The target was a DUF1893 domain-containing protein from Thermotoga.

Target sequence: MKVVKDTVERAKRLIEERGLSLIVMRDDQVIFESTESGLKPLVEVYTTLKDLSGCVVVDRLVGRAAAFFFVEMRPSFVHAFIISEGAIDLLKKHGVKFSCEEKVPFVLSRDGKSMCPFEKILLDVNDPKEAIERILSKFTLS

Starting minibinder sequence: DIERGKKLFKEFSEKERKRILEVAKKEGLSKEELLEIFAKNYGIIKANLIYYFPNDFSGFLEFLSNLIKQQ

Predicted complex (target, then binder):
């Protein structure tokens, strides 16, 4: 608990200093960081590292799509500045430990008029591998 | 709580704050009403800012205008 808390606070300072959206820590060392928005950082983590056991992740925004990645990669702890209710439900259901600073009902679309497209395409999905396949297909088709 | 709204508003540059207030005025809001919307929707506004608009202030203003209209 205390070791994880200290790691999270150090990671939060790095996020602020470096303008990061996502940082992955293992043994008090940065093993991945990104300034990119959206799901691109998690897609890169998934395709390059895959297994986050023993890692602490700090992420600025965790929606349902991001939560599916964490359920599959199984970090030891996730700290989210902002997390959606759908993400909370998934992390709890699958036993991924987390903390958050702010909760939202769901992530909105860019124009704010509807639900985020990634949230929409995953509404009826409960299987993490299926969810990730759908997310990855969007990135490979571009 | 209005203090969260004020905190969020202060995170913008002075030039950005002027543009935000112009959007609010177009929608018929006082500054105080805008800050209440910021406070009520703190997480949603920050989430969209982070996810879509880290480098697109004009896009953020369009989002904000739409959010205000939904209030």
């Amino acid at each position: 608990m205390k070791v994880v808390k200290d790691t999270v606070e150090r990671a939060k300072r790095l996020i602020e200093e470096r303008g990061l959206s996502l940082i992955v820590m293992r043994d008090d060392q940065v093993i991945f960081e990104s300034t990119e928005s959206g799901l691109k950082p998690l897609v890169e983590v998934y395709t390059t590292l895959k297994d986050l056991s023993g890692c602490v992740v700090v992420d600025r925004l965790v929606g349902r799509a991001a939560a599916f990645f964490f359920v599959e990669m199984r970090p030891s702890f996730v700290h989210a500045f902002i997390i959606s209710e759908g993400a909370i439900d998934l992390l709890k259901k699958h036993g991924v430990k987390f903390s958050c600073e702010e909760k939202v009902p769901f992530v909105l679309s860019r124009d704010g008029k509807s639900m985020c497209p990634f949230e929409k395409i995953l509404l009826d999905v409960n299987d993490p591998k299926e969810a990730i396949e759908r997310i990855l297909s969007k990135f490979t088709l571009s | 709580d209005i203090e969260r709204g004020k905190k969020l508003f202060k995170e913008f540059s002075e030039k950005e704050r002027k543009r935000i207030l112009e959007v609010a005025k177009k929608e018929g809001l006082s500054k105080e009403e805008l800050l209440e919307i910021f406070a009520k929707n703190y997480g949603i506004i920050k989430a969209n800012l982070i996810y879509y608009f880290p480098n697109d202030f004009s896009g953020f203003l369009e989002f904000l205008s739409n959010l205000i209209k939904q209030q």

All structures and binding effects here are model predictions, and experiments might show otherwise.

The first mutant, A47M in binder helix 4, greatly weakened predicted affinity. Ala47 had packed against target Leu61 and Ile82, whereas the mutant could not be placed reliably. The longer side chain may have been hard to accommodate in these surroundings, and the starting sequence remained the working design.

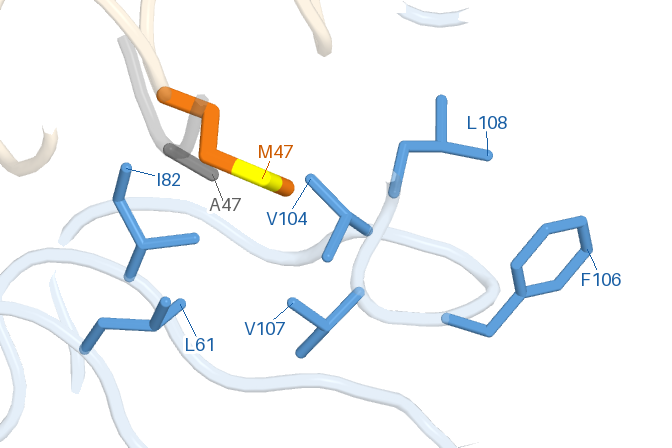
A47M near target Leu61, Ile82 and Val104, with the old side chain gray, the new one orange and target residues blue. Throughout, dashed lines are the polar contacts of just the one model drawn; a bond that most other predictions lack is treated as absent in the text.

The effect of I44Y in helix 4 with L67F in helix 5 was stronger predicted binding, and this mutant became the working design. Tyr44 kept isoleucine's contacts with target Val104, Pro105 and Leu108, a nonpolar patch plausibly suited to a broad ring. Phe67 grazed target Leu108, where leucine had made no consistent contact. Binder Asn66 and Gln70 lost hydrogen bonds, and neither mutation could be credited alone.

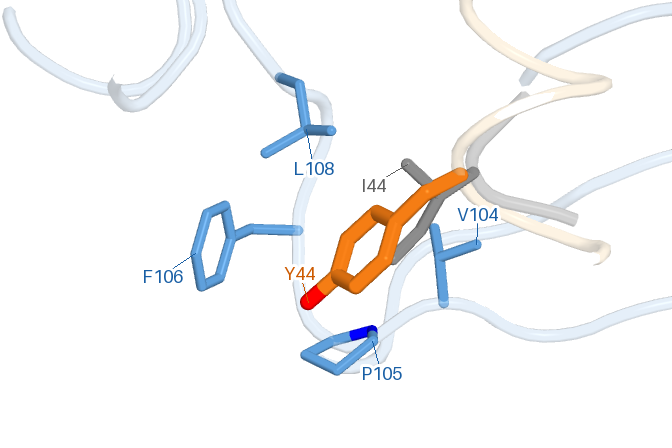
I44Y beside target Val104, Pro105 and Leu108.

F63N, in helix 5, was predicted to be highly unfavorable and was dropped. Phe63 had rested on target Asp111 and Gly112, and with asparagine no dependable binding arrangement emerged. A small amide probably could not replace a flat ring against this loop.

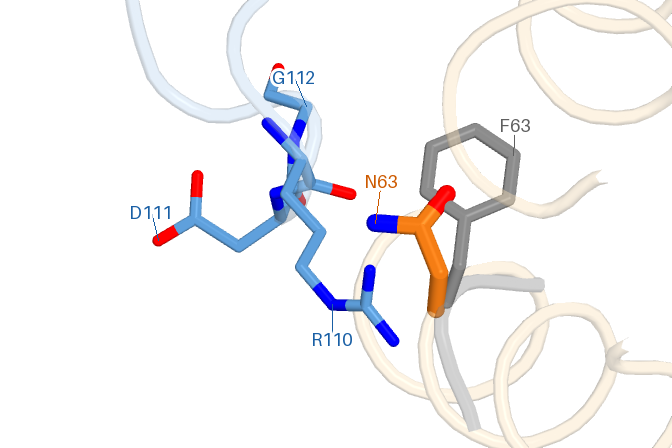
F63N, overlaid on the working design's pose, near target Asp111 and Gly112.

Compared with the working design, Y44R was predicted to reduce affinity sharply and was not kept. Arg44 still reached target Leu108 but lost tyrosine's contacts with Val104 and Pro105. A flexible, charged side chain seemed a poor cover for this hydrophobic patch.

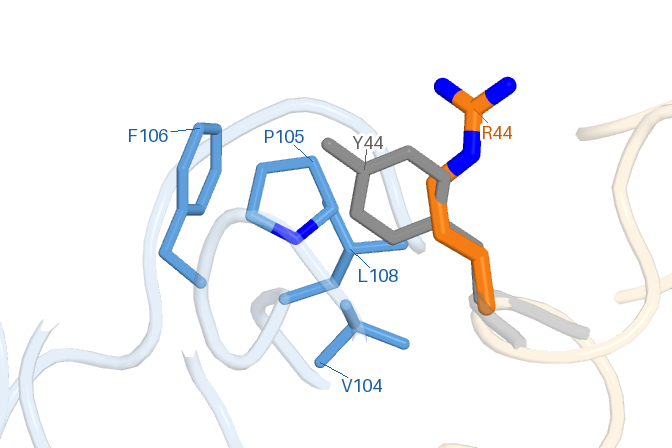
Y44R beside target Val104, Pro105 and Leu108.

Y52E in helix 4, paired with F53D in the following loop, greatly weakened modelled affinity and was discarded. Tyr52 had lain along target Leu108, Ser109 and Arg110, hydrogen-bonding to Leu108 and Arg110, while Phe53 also leaned on Arg110. The mutant had no credible pose. Acids might seem natural partners for arginine, but they apparently could not replace the rings' packing.

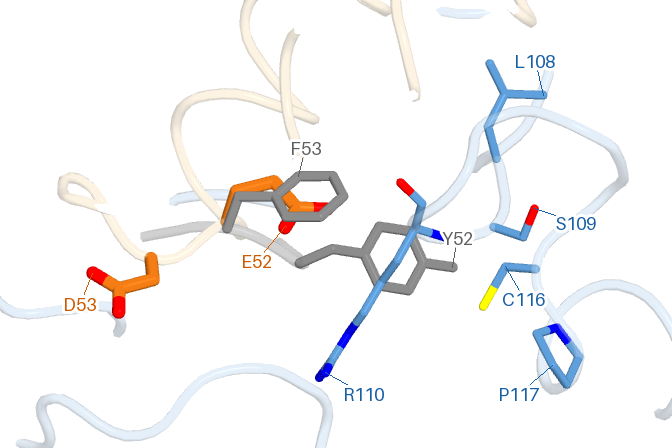
Y52E and F53D near target Leu108, Ser109 and Arg110.

The expected effect of N48F in helix 4 with F67M was much weaker binding, so neither was retained. Asn48 had hydrogen-bonded to the backbone of target Ser109 and Arg110, whereas phenylalanine, lacking polar side-chain atoms, merely pressed against Arg110. Met67 brushed target Leu108 as before. The lost hydrogen bonds were a plausible cause, although binder Phe53 also left Arg110.

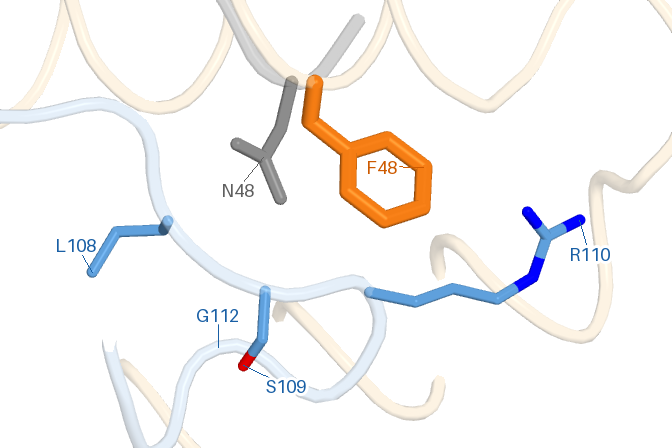
N48F beside target Ser109 and Arg110.

K46M with N48M, both in helix 4, was modelled as strongly unfavorable and was set aside. Lys46 had touched target Ile82, and Asn48 had bonded to the backbone of the target's loop. The mutant's placement was uncertain, but methionine was unlikely to reproduce asparagine's hydrogen bonds.

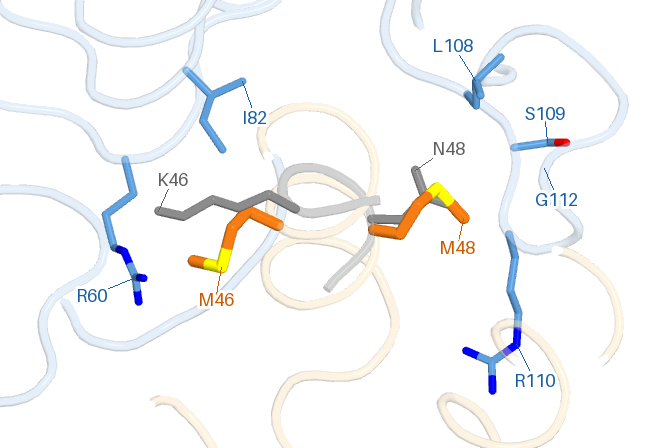
K46M and N48M near target Ile82, Ser109 and Arg110.

Against the working design, K46E with N48R was predicted to lower affinity substantially and was rejected. No trustworthy complex showed what replaced the contacts with target Ile82, Ser109 and Arg110. Arginine can donate hydrogen bonds, but its length and charge may have been awkward beside target Arg110. The charge reversal at binder position 46 could also have contributed.

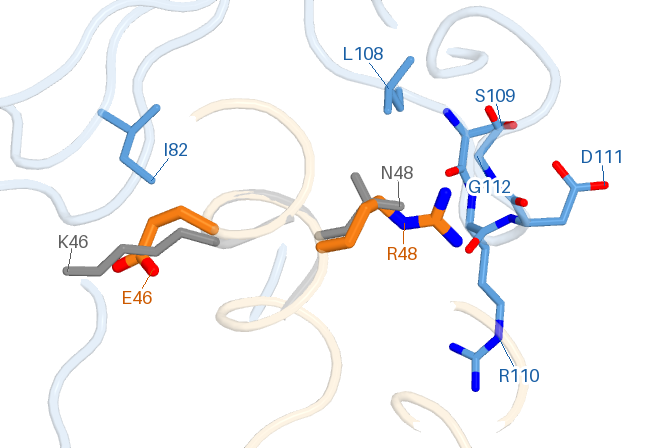
K46E and N48R, overlaid on the working design's pose, near target Ile82, Ser109 and Arg110.

A47V with F53W greatly weakened computed affinity and was not adopted. Both enlarged a contacting side chain, Ala47 against target Leu61 and Ile82, and Phe53 against target Arg110. With no reliable pose, either branched valine or bulky tryptophan could have spoiled the fit.

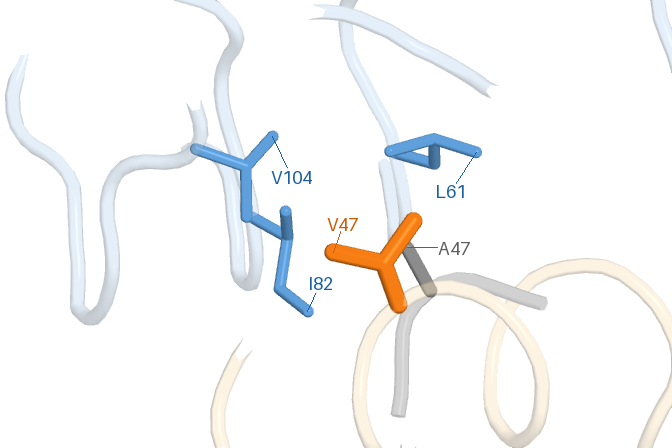
A47V near target Leu61, Ile82 and Val104.

The effect of R4K in helix 1 with A47I was far weaker predicted binding, leaving the working design unchanged. Arg4 had formed a salt bridge with target Glu102, and lysine preserved its charge. The mutant could not be positioned with confidence, but isoleucine, branched close to the backbone like valine, may have crowded target Leu61 and Ile82.

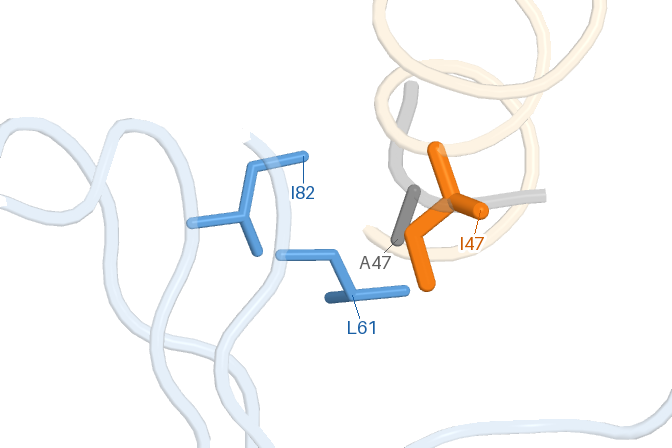
A47I near target Leu61 and Ile82.

Y44N with N48F was predicted to be very unfavorable and went no further. It removed both the ring covering target Val104, Pro105 and Leu108 and the amide bonding to target Ser109 and Arg110. No convincing pose emerged, perhaps because each site now received the chemistry better suited to the other.

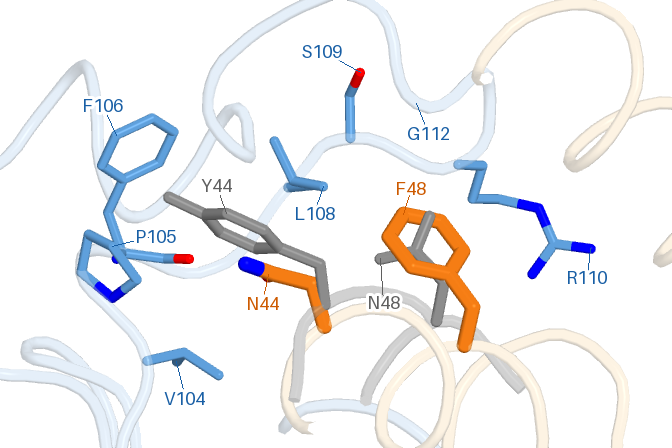
Y44N and N48F near target Val104, Pro105, Leu108, Ser109 and Arg110.

Relative to the working design, Y52H with the loop mutation P54R was predicted to reduce affinity markedly and was dropped. His52 kept tyrosine's hydrogen bonds but no longer packed against target Leu108. Pro54 had touched target Ser37, and arginine added contact with Ser21 and hydrogen bonds to the backbone of Gly19 and Thr35, while approaching positively charged target Arg60. Repulsion, reduced packing or a looser binder loop may have outweighed the new bonds.

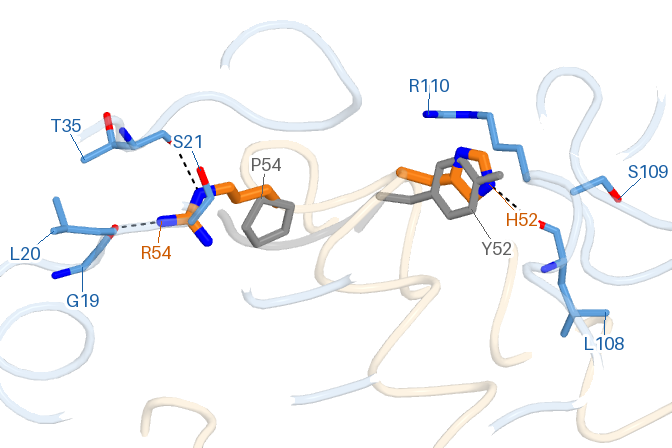
Y52H and P54R near target Gly19, Ser21, Thr35, Leu108 and Arg110.

Y51F in helix 4 with F53T greatly weakened predicted affinity and was discarded. Tyr51 had sat against target Gly38 and Leu61, which phenylalanine only skimmed. Thr53 gave up the contact with target Arg110 and just grazed Ser37. Neighboring hydrogen bonds rearranged and binder Ala47 left target Leu61, suggesting that the helix sat less snugly.

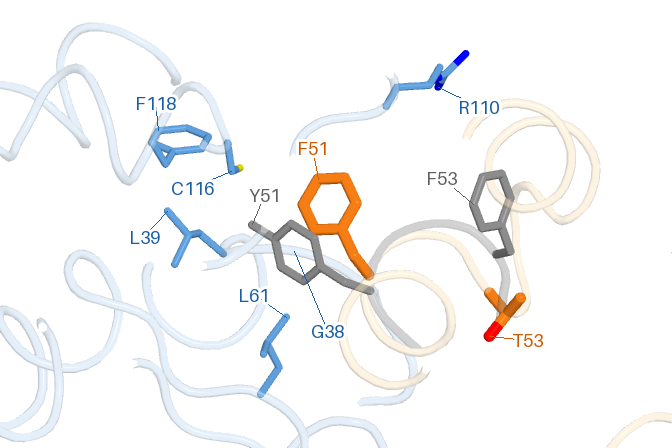
Y51F and F53T near target Gly38, Leu61 and Arg110.

The expected effect of R4K with F63Y was much weaker binding, and neither was carried forward. Lys4 maintained the salt bridge with target Glu102, while Tyr63 kept target Asp111 but lost Gly112. The added hydroxyl may have displaced the ring, though so small a contact change did not fully explain the loss.

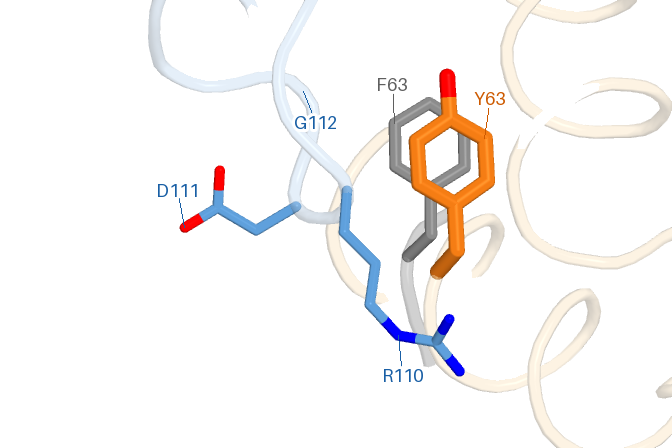
F63Y beside target Asp111 and Gly112.

A47M with N48H was predicted to be favorable and became the working design. Met47 retained target Leu61 and Ile82 and reached further, to Val104, Val107 and Leu108. His48 preserved asparagine's hydrogen bonds to the backbone of target Ser109 and Arg110 while adding packing against Leu108 and Arg110. Binder Tyr44 and Ile50 gained hydrogen bonds, although Asp56 lost its salt bridge with target Arg110.

A47M alone had fared badly in the starting design, so methionine's value appeared to depend on its neighbors. His48, or the earlier Tyr44 and Phe67, may have helped its flexible chain settle into the hydrophobic pocket.

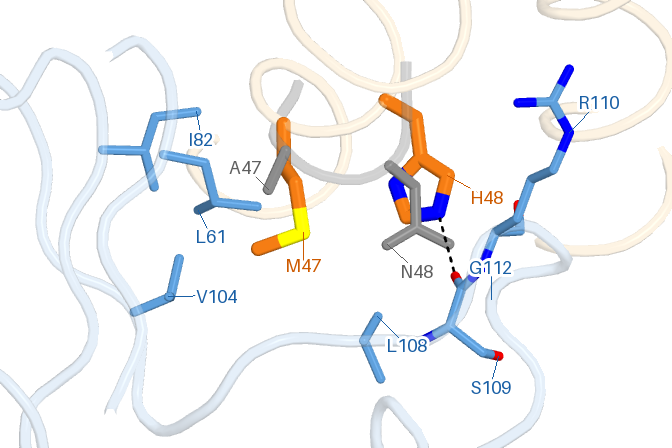
A47M and N48H near target Leu61, Ile82, Val104, Leu108, Ser109 and Arg110.

Compared with this working design, Y51H with Y52F was predicted to reduce affinity steeply and was not kept. His51 held on to target Leu61 but lost tyrosine's contact with Ser37 and its hydrogen bond to the Gly38 backbone. Phe52 retained its packing but, without a hydroxyl, lost the bond to the backbone of target Leu108. Both tyrosines seemed to offer a useful combination of reach and polarity.

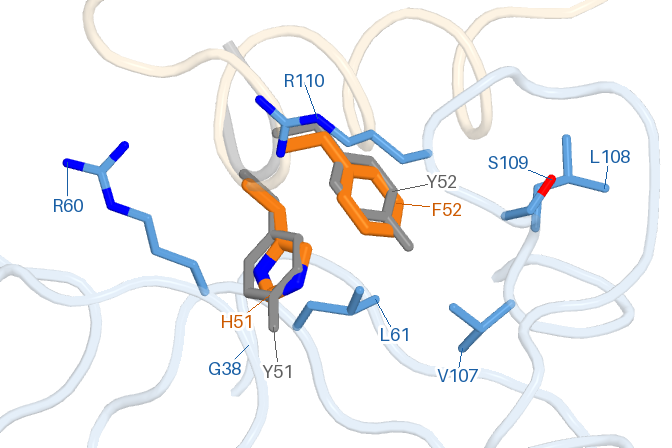
Y51H and Y52F near target Gly38, Leu61 and Leu108.

Y42P, in helix 4, improved predicted affinity and became the working design. Proline lay against target Glu102 as tyrosine had. Binder Lys46 gained packing and a salt bridge with Glu102, and binder Asn66 regained its hydrogen bond to the backbone of target Asp111. The benefit may have been indirect, with the smaller, more rigid residue making room for Lys46 or steadying the backbone.

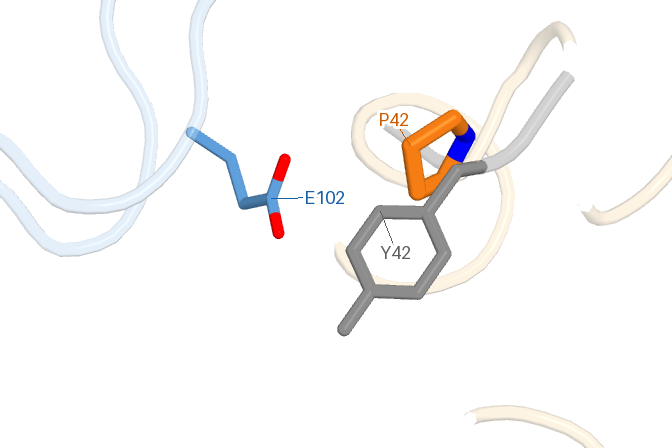
Y42P beside target Glu102.

This was the best design overall, carrying Y42P, I44Y, A47M, N48H and L67F. It had a confidently modelled interface and was predicted to bind far better than the starting design.

Final sequence: DIERGKKLFKEFSEKERKRILEVAKKEGLSKEELLEIFAKNPGYIKMHLIYYFPNDFSGFLEFLSNFIKQQ

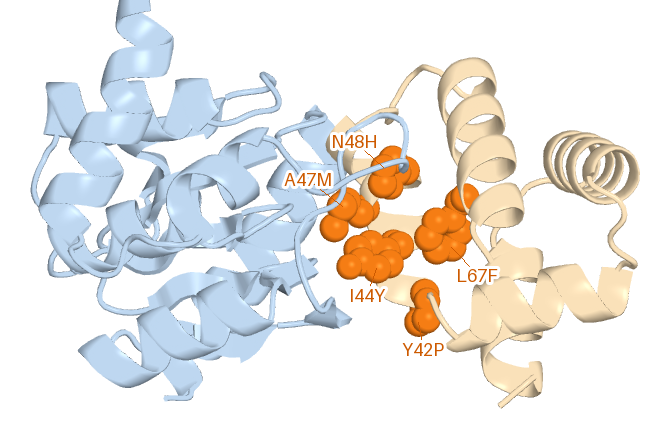
The final complex, with the target pale blue, the binder pale orange and side chains differing from the start as orange spheres.

The predictions favored an interface carried mainly by binder helix 4. It combined Tyr44 over target Val104, Pro105 and Leu108 with flexible Met47 reaching toward Leu61, Ile82 and Val107, the latter favorable only alongside His48, a compact polar ring bonding to the target's Ser109 and Arg110 backbone. Tyr51 and Tyr52 supplied both packing and hydrogen bonds. Around this core, the favored design placed Pro42 and positively charged Lys46 by target Glu102, and Phe53, Phe63 and Phe67 along the target loop from Leu108 to Gly112.

The predictions disfavored arginine or asparagine at binder position 44, valine or isoleucine at 47, and phenylalanine, methionine or arginine at 48. They also disfavored the tested replacements of the aromatics at 51, 52, 53 and 63, and a new positive charge near target Arg60. Most of these mutations came in pairs, so their individual costs remained uncertain.